Q: The target is a NERD domain-containing protein from Streptomyces: MPAPGETLVRVTRSGGFAGETHTLVVQGDGSWSRLDAKAGPEGAGKLSEQGLAALRTALREADFARLPGIATGGPTIYDGFFYTFVHGGYEVAGEQESLPPALVRVVDALPPFTQD

The starting binder is an antibody Fv: VH: DVQLQESGPSLVKPSQTLSLTCSVTGDKITDDFWSWIRKFPGNRLEYMGFVGESGGTDYNPSLKSRISITRDTSKNQYYLDLNSVTTEDTATYYCANLLLDYWGQGTLVTVSA VL: DIVLTQSPATLSVTPGNSVSLSCRASQSVEYDLHWYQQKSHESPRLLIKYASTLESGIPSRFSGSGSGTDFTLSINSVETEDFGMYFCQQSATFNPTFGGGTKLEIK

How does it sit?

A: On a mostly helical patch. With each chain numbered sequentially, heavy D32, F33, N97, L98 and L99 gather around target Q50. Light F94 lies across target A54, T57, A58, E61 and R105, while light E30 and heavy D58 form salt bridges with target R60 and R105, respectively. All structures and outcomes here come from computation, not experiment.

Q: What do heavy D58→E and light S28→E do?

A: They are predicted to be neutral. The longer heavy E58 keeps the salt bridge to target R105, and light E28 adds a backbone hydrogen bond to target R60, without evident gain. The parent, meaning the best design so far, stays.

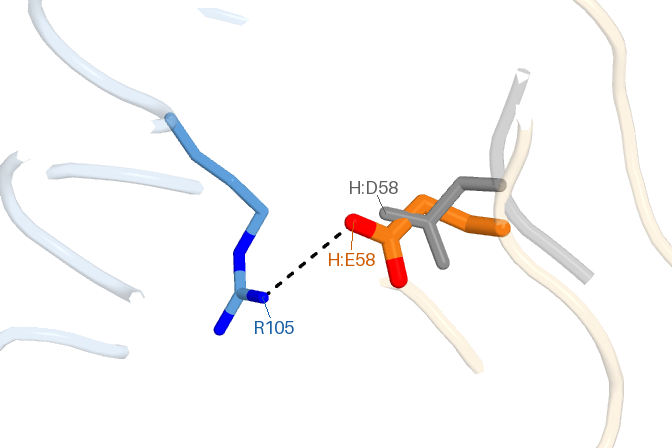
Heavy D58→E beside target R105, with the old side chain gray, the new one orange and target residues blue. Here and below, any dashes link polar atoms that lie close in one sampled model; some don't hold up in repeat predictions, and the text doesn't count them.

Q: And heavy S54→K with light A92→F?

A: The modelled interface improves, making this the parent. Unlike the serine, heavy K54 reaches the backbone of target V107 and L110 with hydrogen bonds. Light F92 turns a faint contact into packing and a backbone hydrogen bond with target R60. Either swap may offset the lost bonds from light E30 and S91.

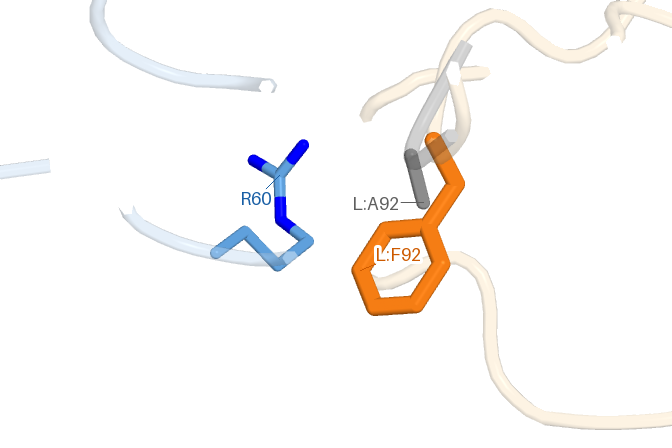
Light A92→F beside target R60.

Q: What about heavy D58→W and light F92→Q?

A: This step is predicted to be strongly deleterious. No reliable pose emerges, so blaming the loss of the acid at target R105 or the ring at target R60 is only inference.

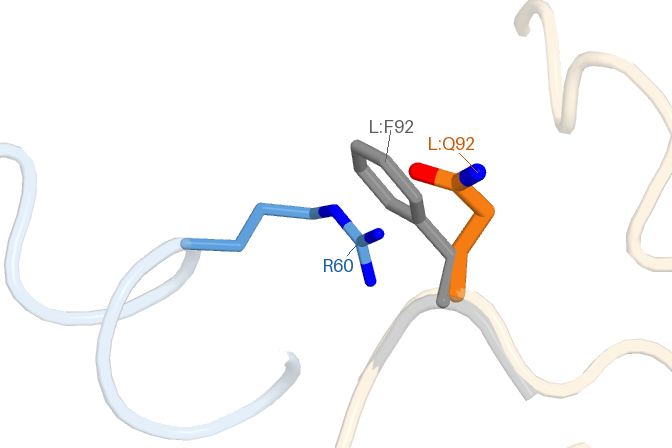
Light F92→Q with target R60.

Q: Heavy F33→N with heavy L98→F?

A: A far weaker binder is expected, and its placement is uncertain. Both original residues touch target Q50 and A54; a small polar amide and a bulkier ring may spoil that fit.

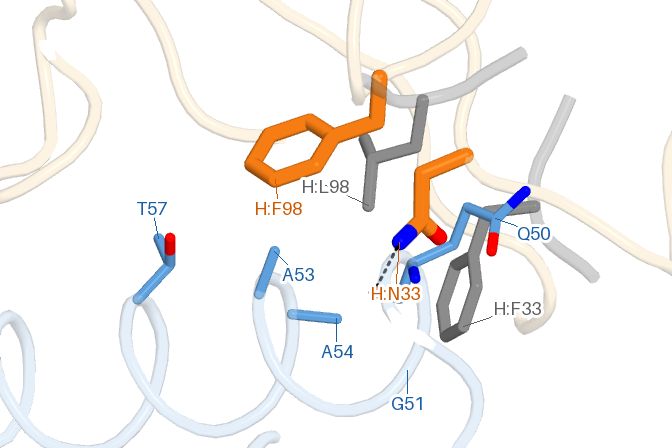
Heavy F33→N and L98→F near target Q50, G51, A53, A54 and T57.

Q: How do light D32→E and F94→H fare?

A: They are predicted to strengthen binding, and both carry forward. Light E32 keeps the aspartate's salt bridge to target R60. Light H94 covers less surface than phenylalanine but adds a hydrogen bond to target E61, so a polar ring may suit this charged spot. Heavy D32 and light K49 lose bonds to target Q50 and E49, respectively.

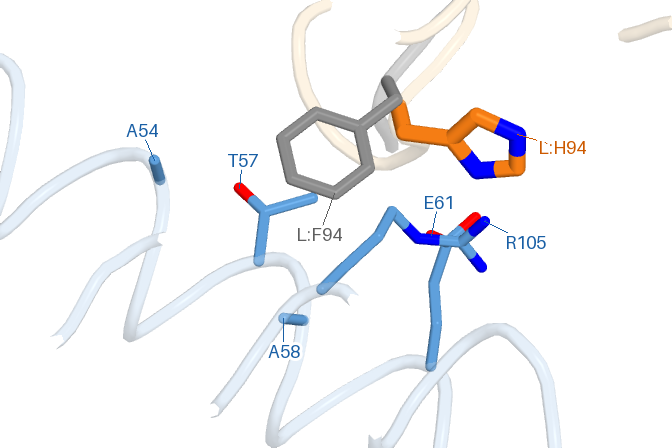
Light F94→H among target A54, T57, A58, E61 and R105.

Q: And heavy E53→I with G56→A?

A: The pair is predicted to be beneficial and joins the parent. Heavy I53 gives up a hydrogen bond to target S48, which heavy D32 takes over. Heavy A56 rests against target D108, which glycine only grazed, perhaps filling a small gap with its methyl group.

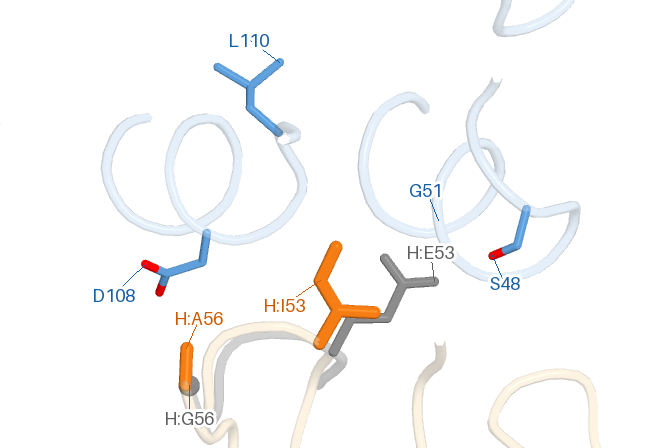
Heavy E53→I and G56→A with target S48, G51, D108 and L110.

Q: What follows from heavy A56→S and D58→H?

A: The modelled interface deteriorates sharply. Heavy S56 adds a hydrogen bond to target D108, and heavy H58 only brushes target R105, as the parent's aspartate does. The contacts do not explain the decline.

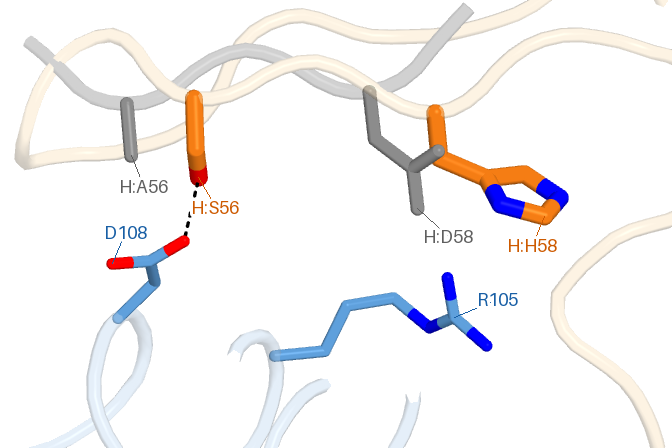
Heavy A56→S and D58→H beside target R105 and D108.

Q: Heavy K54→R with light H94→P?

A: Binding is predicted to weaken greatly. Heavy R54 retains the bonds to the target backbone and extends them to target P111. Light P94, however, loses the backbone hydrogen bond to target E61 and contact with target R105, possibly because proline is rigid and lacks a backbone NH.

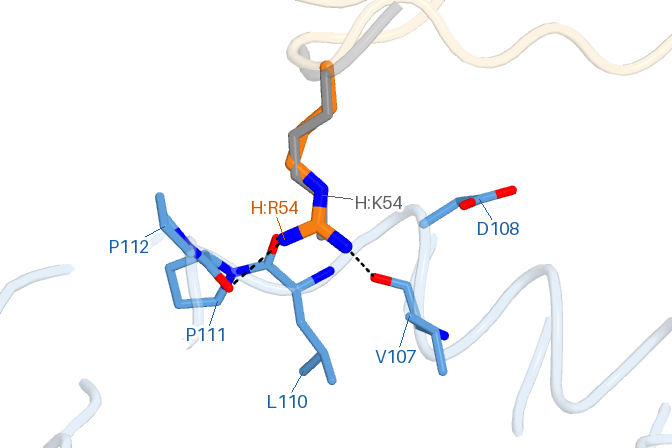
Heavy K54→R near target V107, D108, L110, P111 and P112.

Q: What of heavy D32→R and light H94→L?

A: They are predicted to be highly deleterious, leaving no trustworthy pose. Arginine may be too long for the aspartate's place by target S48 and Q50, and leucine lacks histidine's polarity near target E61 and R105.

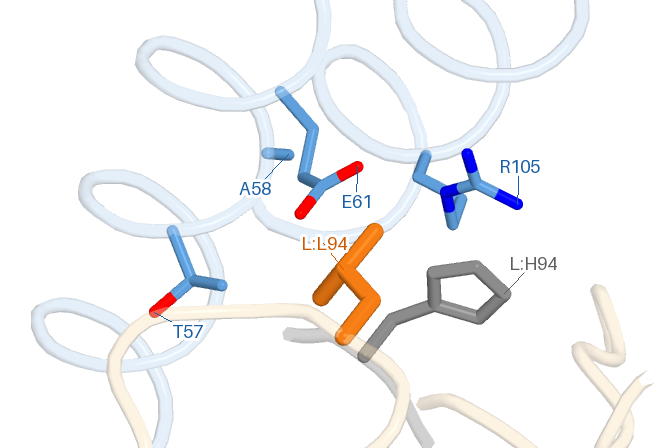
Light H94→L with target T57, A58, E61 and R105.

Q: Heavy L99→N and light S91→D?

A: This variant is expected to bind much more weakly. Heavy N99 gains hydrogen bonds to target Q50 but loses leucine's packing against target E49. Light D91, like the serine, only skims target T57 and R60, so its charge may go uncompensated.

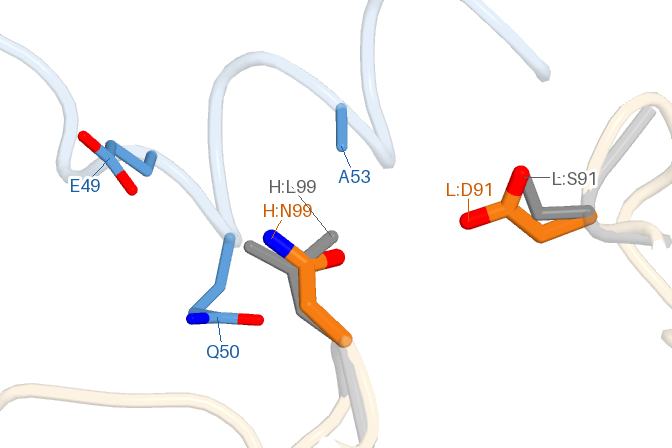
Heavy L99→N and light S91→D, shown with target E49, Q50 and A53.

Q: How about heavy N97→V and L98→V?

A: The modelled interface deteriorates markedly. Heavy V97 gains contact with target Q50, but the shorter heavy V98 loses target A54 and scarcely reaches Q50. That lost packing may outweigh bonds gained by light K49 and S91.

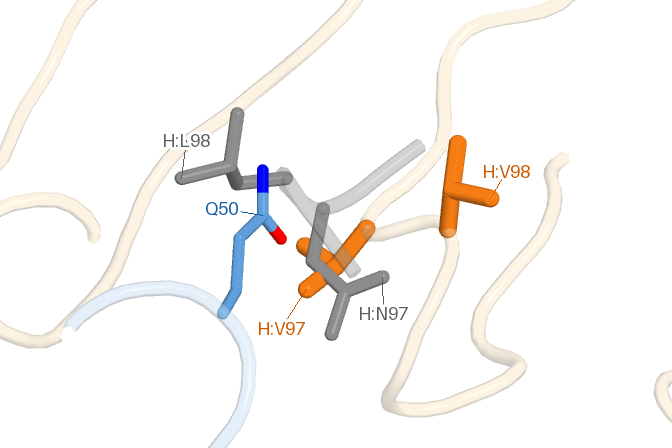
Heavy N97→V and L98→V at target Q50, with the old binder laid onto the new pose.

Q: And heavy D32→H with F33→Q?

A: Predicted binding falls steeply, and the binder cannot be placed with confidence. The swaps remove the acid bonded to target S48 and the ring covering target Q50, G51 and A54; either could matter.

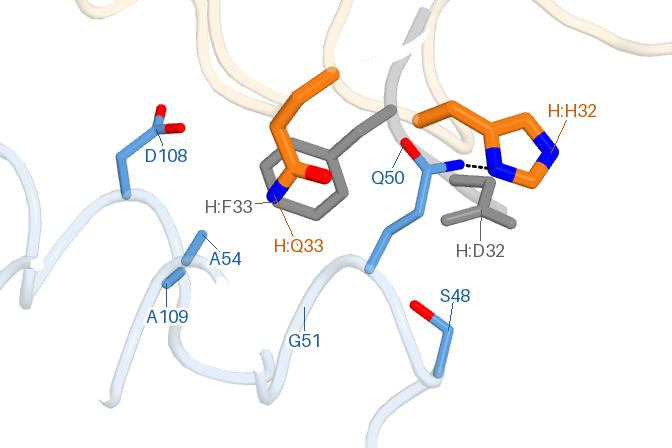
Heavy D32→H and F33→Q among target S48, Q50, G51, A54, D108 and A109.

Q: What happens with heavy D32→N and K54→F?

A: A much weaker binder is expected. Heavy N32 hydrogen-bonds to target Q50 instead of S48. Heavy F54 leans on target P111 and P112, but its ring cannot supply lysine's hydrogen bonds.

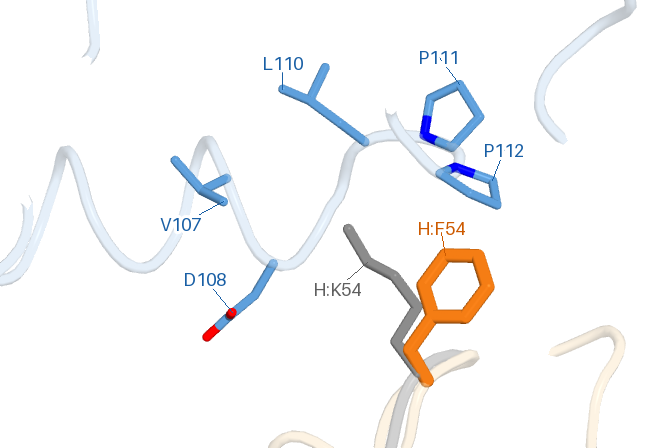
Heavy K54→F beside target V107, D108, L110, P111 and P112.

Q: Heavy F33→N with L99→T?

A: The step is predicted to be severely deleterious, with no dependable pose. Smaller polar side chains plausibly strip away the packing around target E49, Q50 and A54.

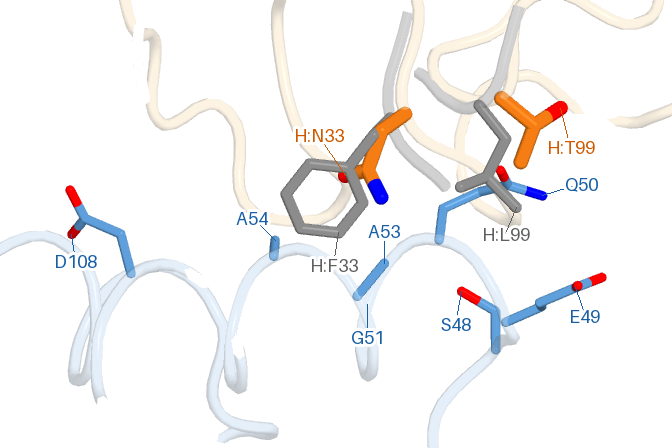
Heavy F33→N and L99→T laid onto the parent's pose, near target residues including E49, Q50 and A54.

Q: What about heavy K54→M and light P96→K?

A: They are predicted to strengthen binding, giving a new parent. Heavy M54 loses lysine's bonds to target V107 and L110 and makes no lasting contact, while light position 96 has none before or after. The contacts leave this gain unexplained.

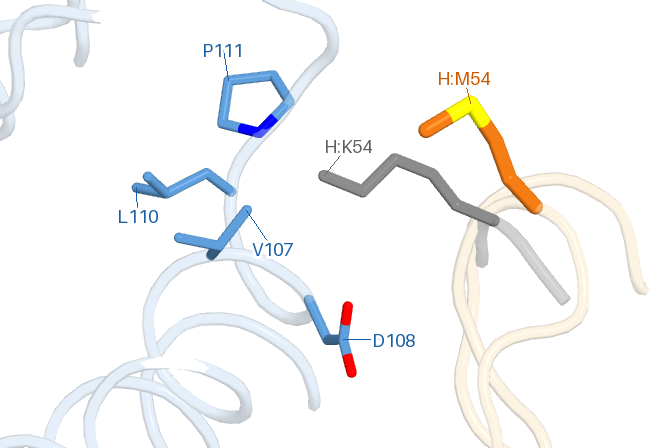
Heavy K54→M with target V107, D108, L110 and P111.

Q: And light E32→D with H94→F?

A: This reversal is predicted to weaken binding, so the parent stays. Light D32 keeps the salt bridge to target R60 but loses packing there. Light F94 touches more of the helix yet lacks histidine's hydrogen bond to target R105. Reach and polarity may matter more here than coverage.

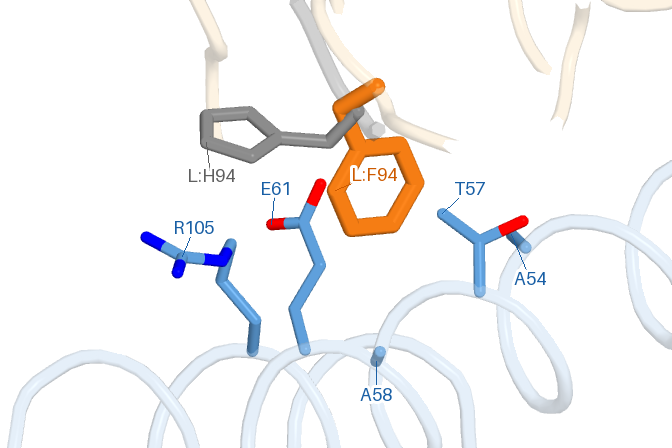
Light H94→F among target A54, T57, A58, E61 and R105.

Q: Which design is best overall?

A: The one carrying heavy E53→I, S54→M and G56→A with light D32→E, A92→F, F94→H and P96→K. Its interface is confidently modelled, and it is expected to be a far stronger binder than the start: VH: DVQLQESGPSLVKPSQTLSLTCSVTGDKITDDFWSWIRKFPGNRLEYMGFVGIMGATDYNPSLKSRISITRDTSKNQYYLDLNSVTTEDTATYYCANLLLDYWGQGTLVTVSA VL: DIVLTQSPATLSVTPGNSVSLSCRASQSVEYELHWYQQKSHESPRLLIKYASTLESGIPSRFSGSGSGTDFTLSINSVETEDFGMYFCQQSFTHNKTFGGGTKLEIK

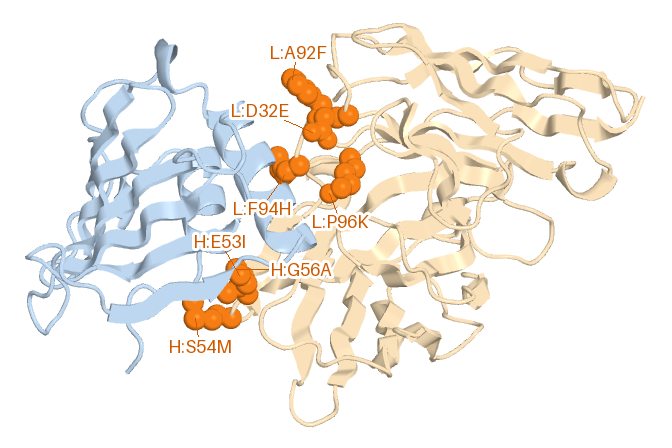
The final complex, with the target pale blue, the binder pale orange and side chains that differ from the start as orange spheres.

Q: What does this target want from a binder?

A: The predictions favor enclosing target Q50 with aromatic heavy F33 and hydrophobic heavy L98 and L99, flanked by heavy D32 and N97. They also favor a long acid and a ring, light E32 and F92, at target R60; a polar ring, light H94, at target E61 and R105; and small heavy A56 against target D108.

They disfavor shrinking the hydrophobic residues around target Q50 or making them polar, and replacing heavy D32 or light H94. Extra hydrogen bonds alone do not assure a predicted gain. Because the swaps come in pairs, each preference at a single position remains an inference.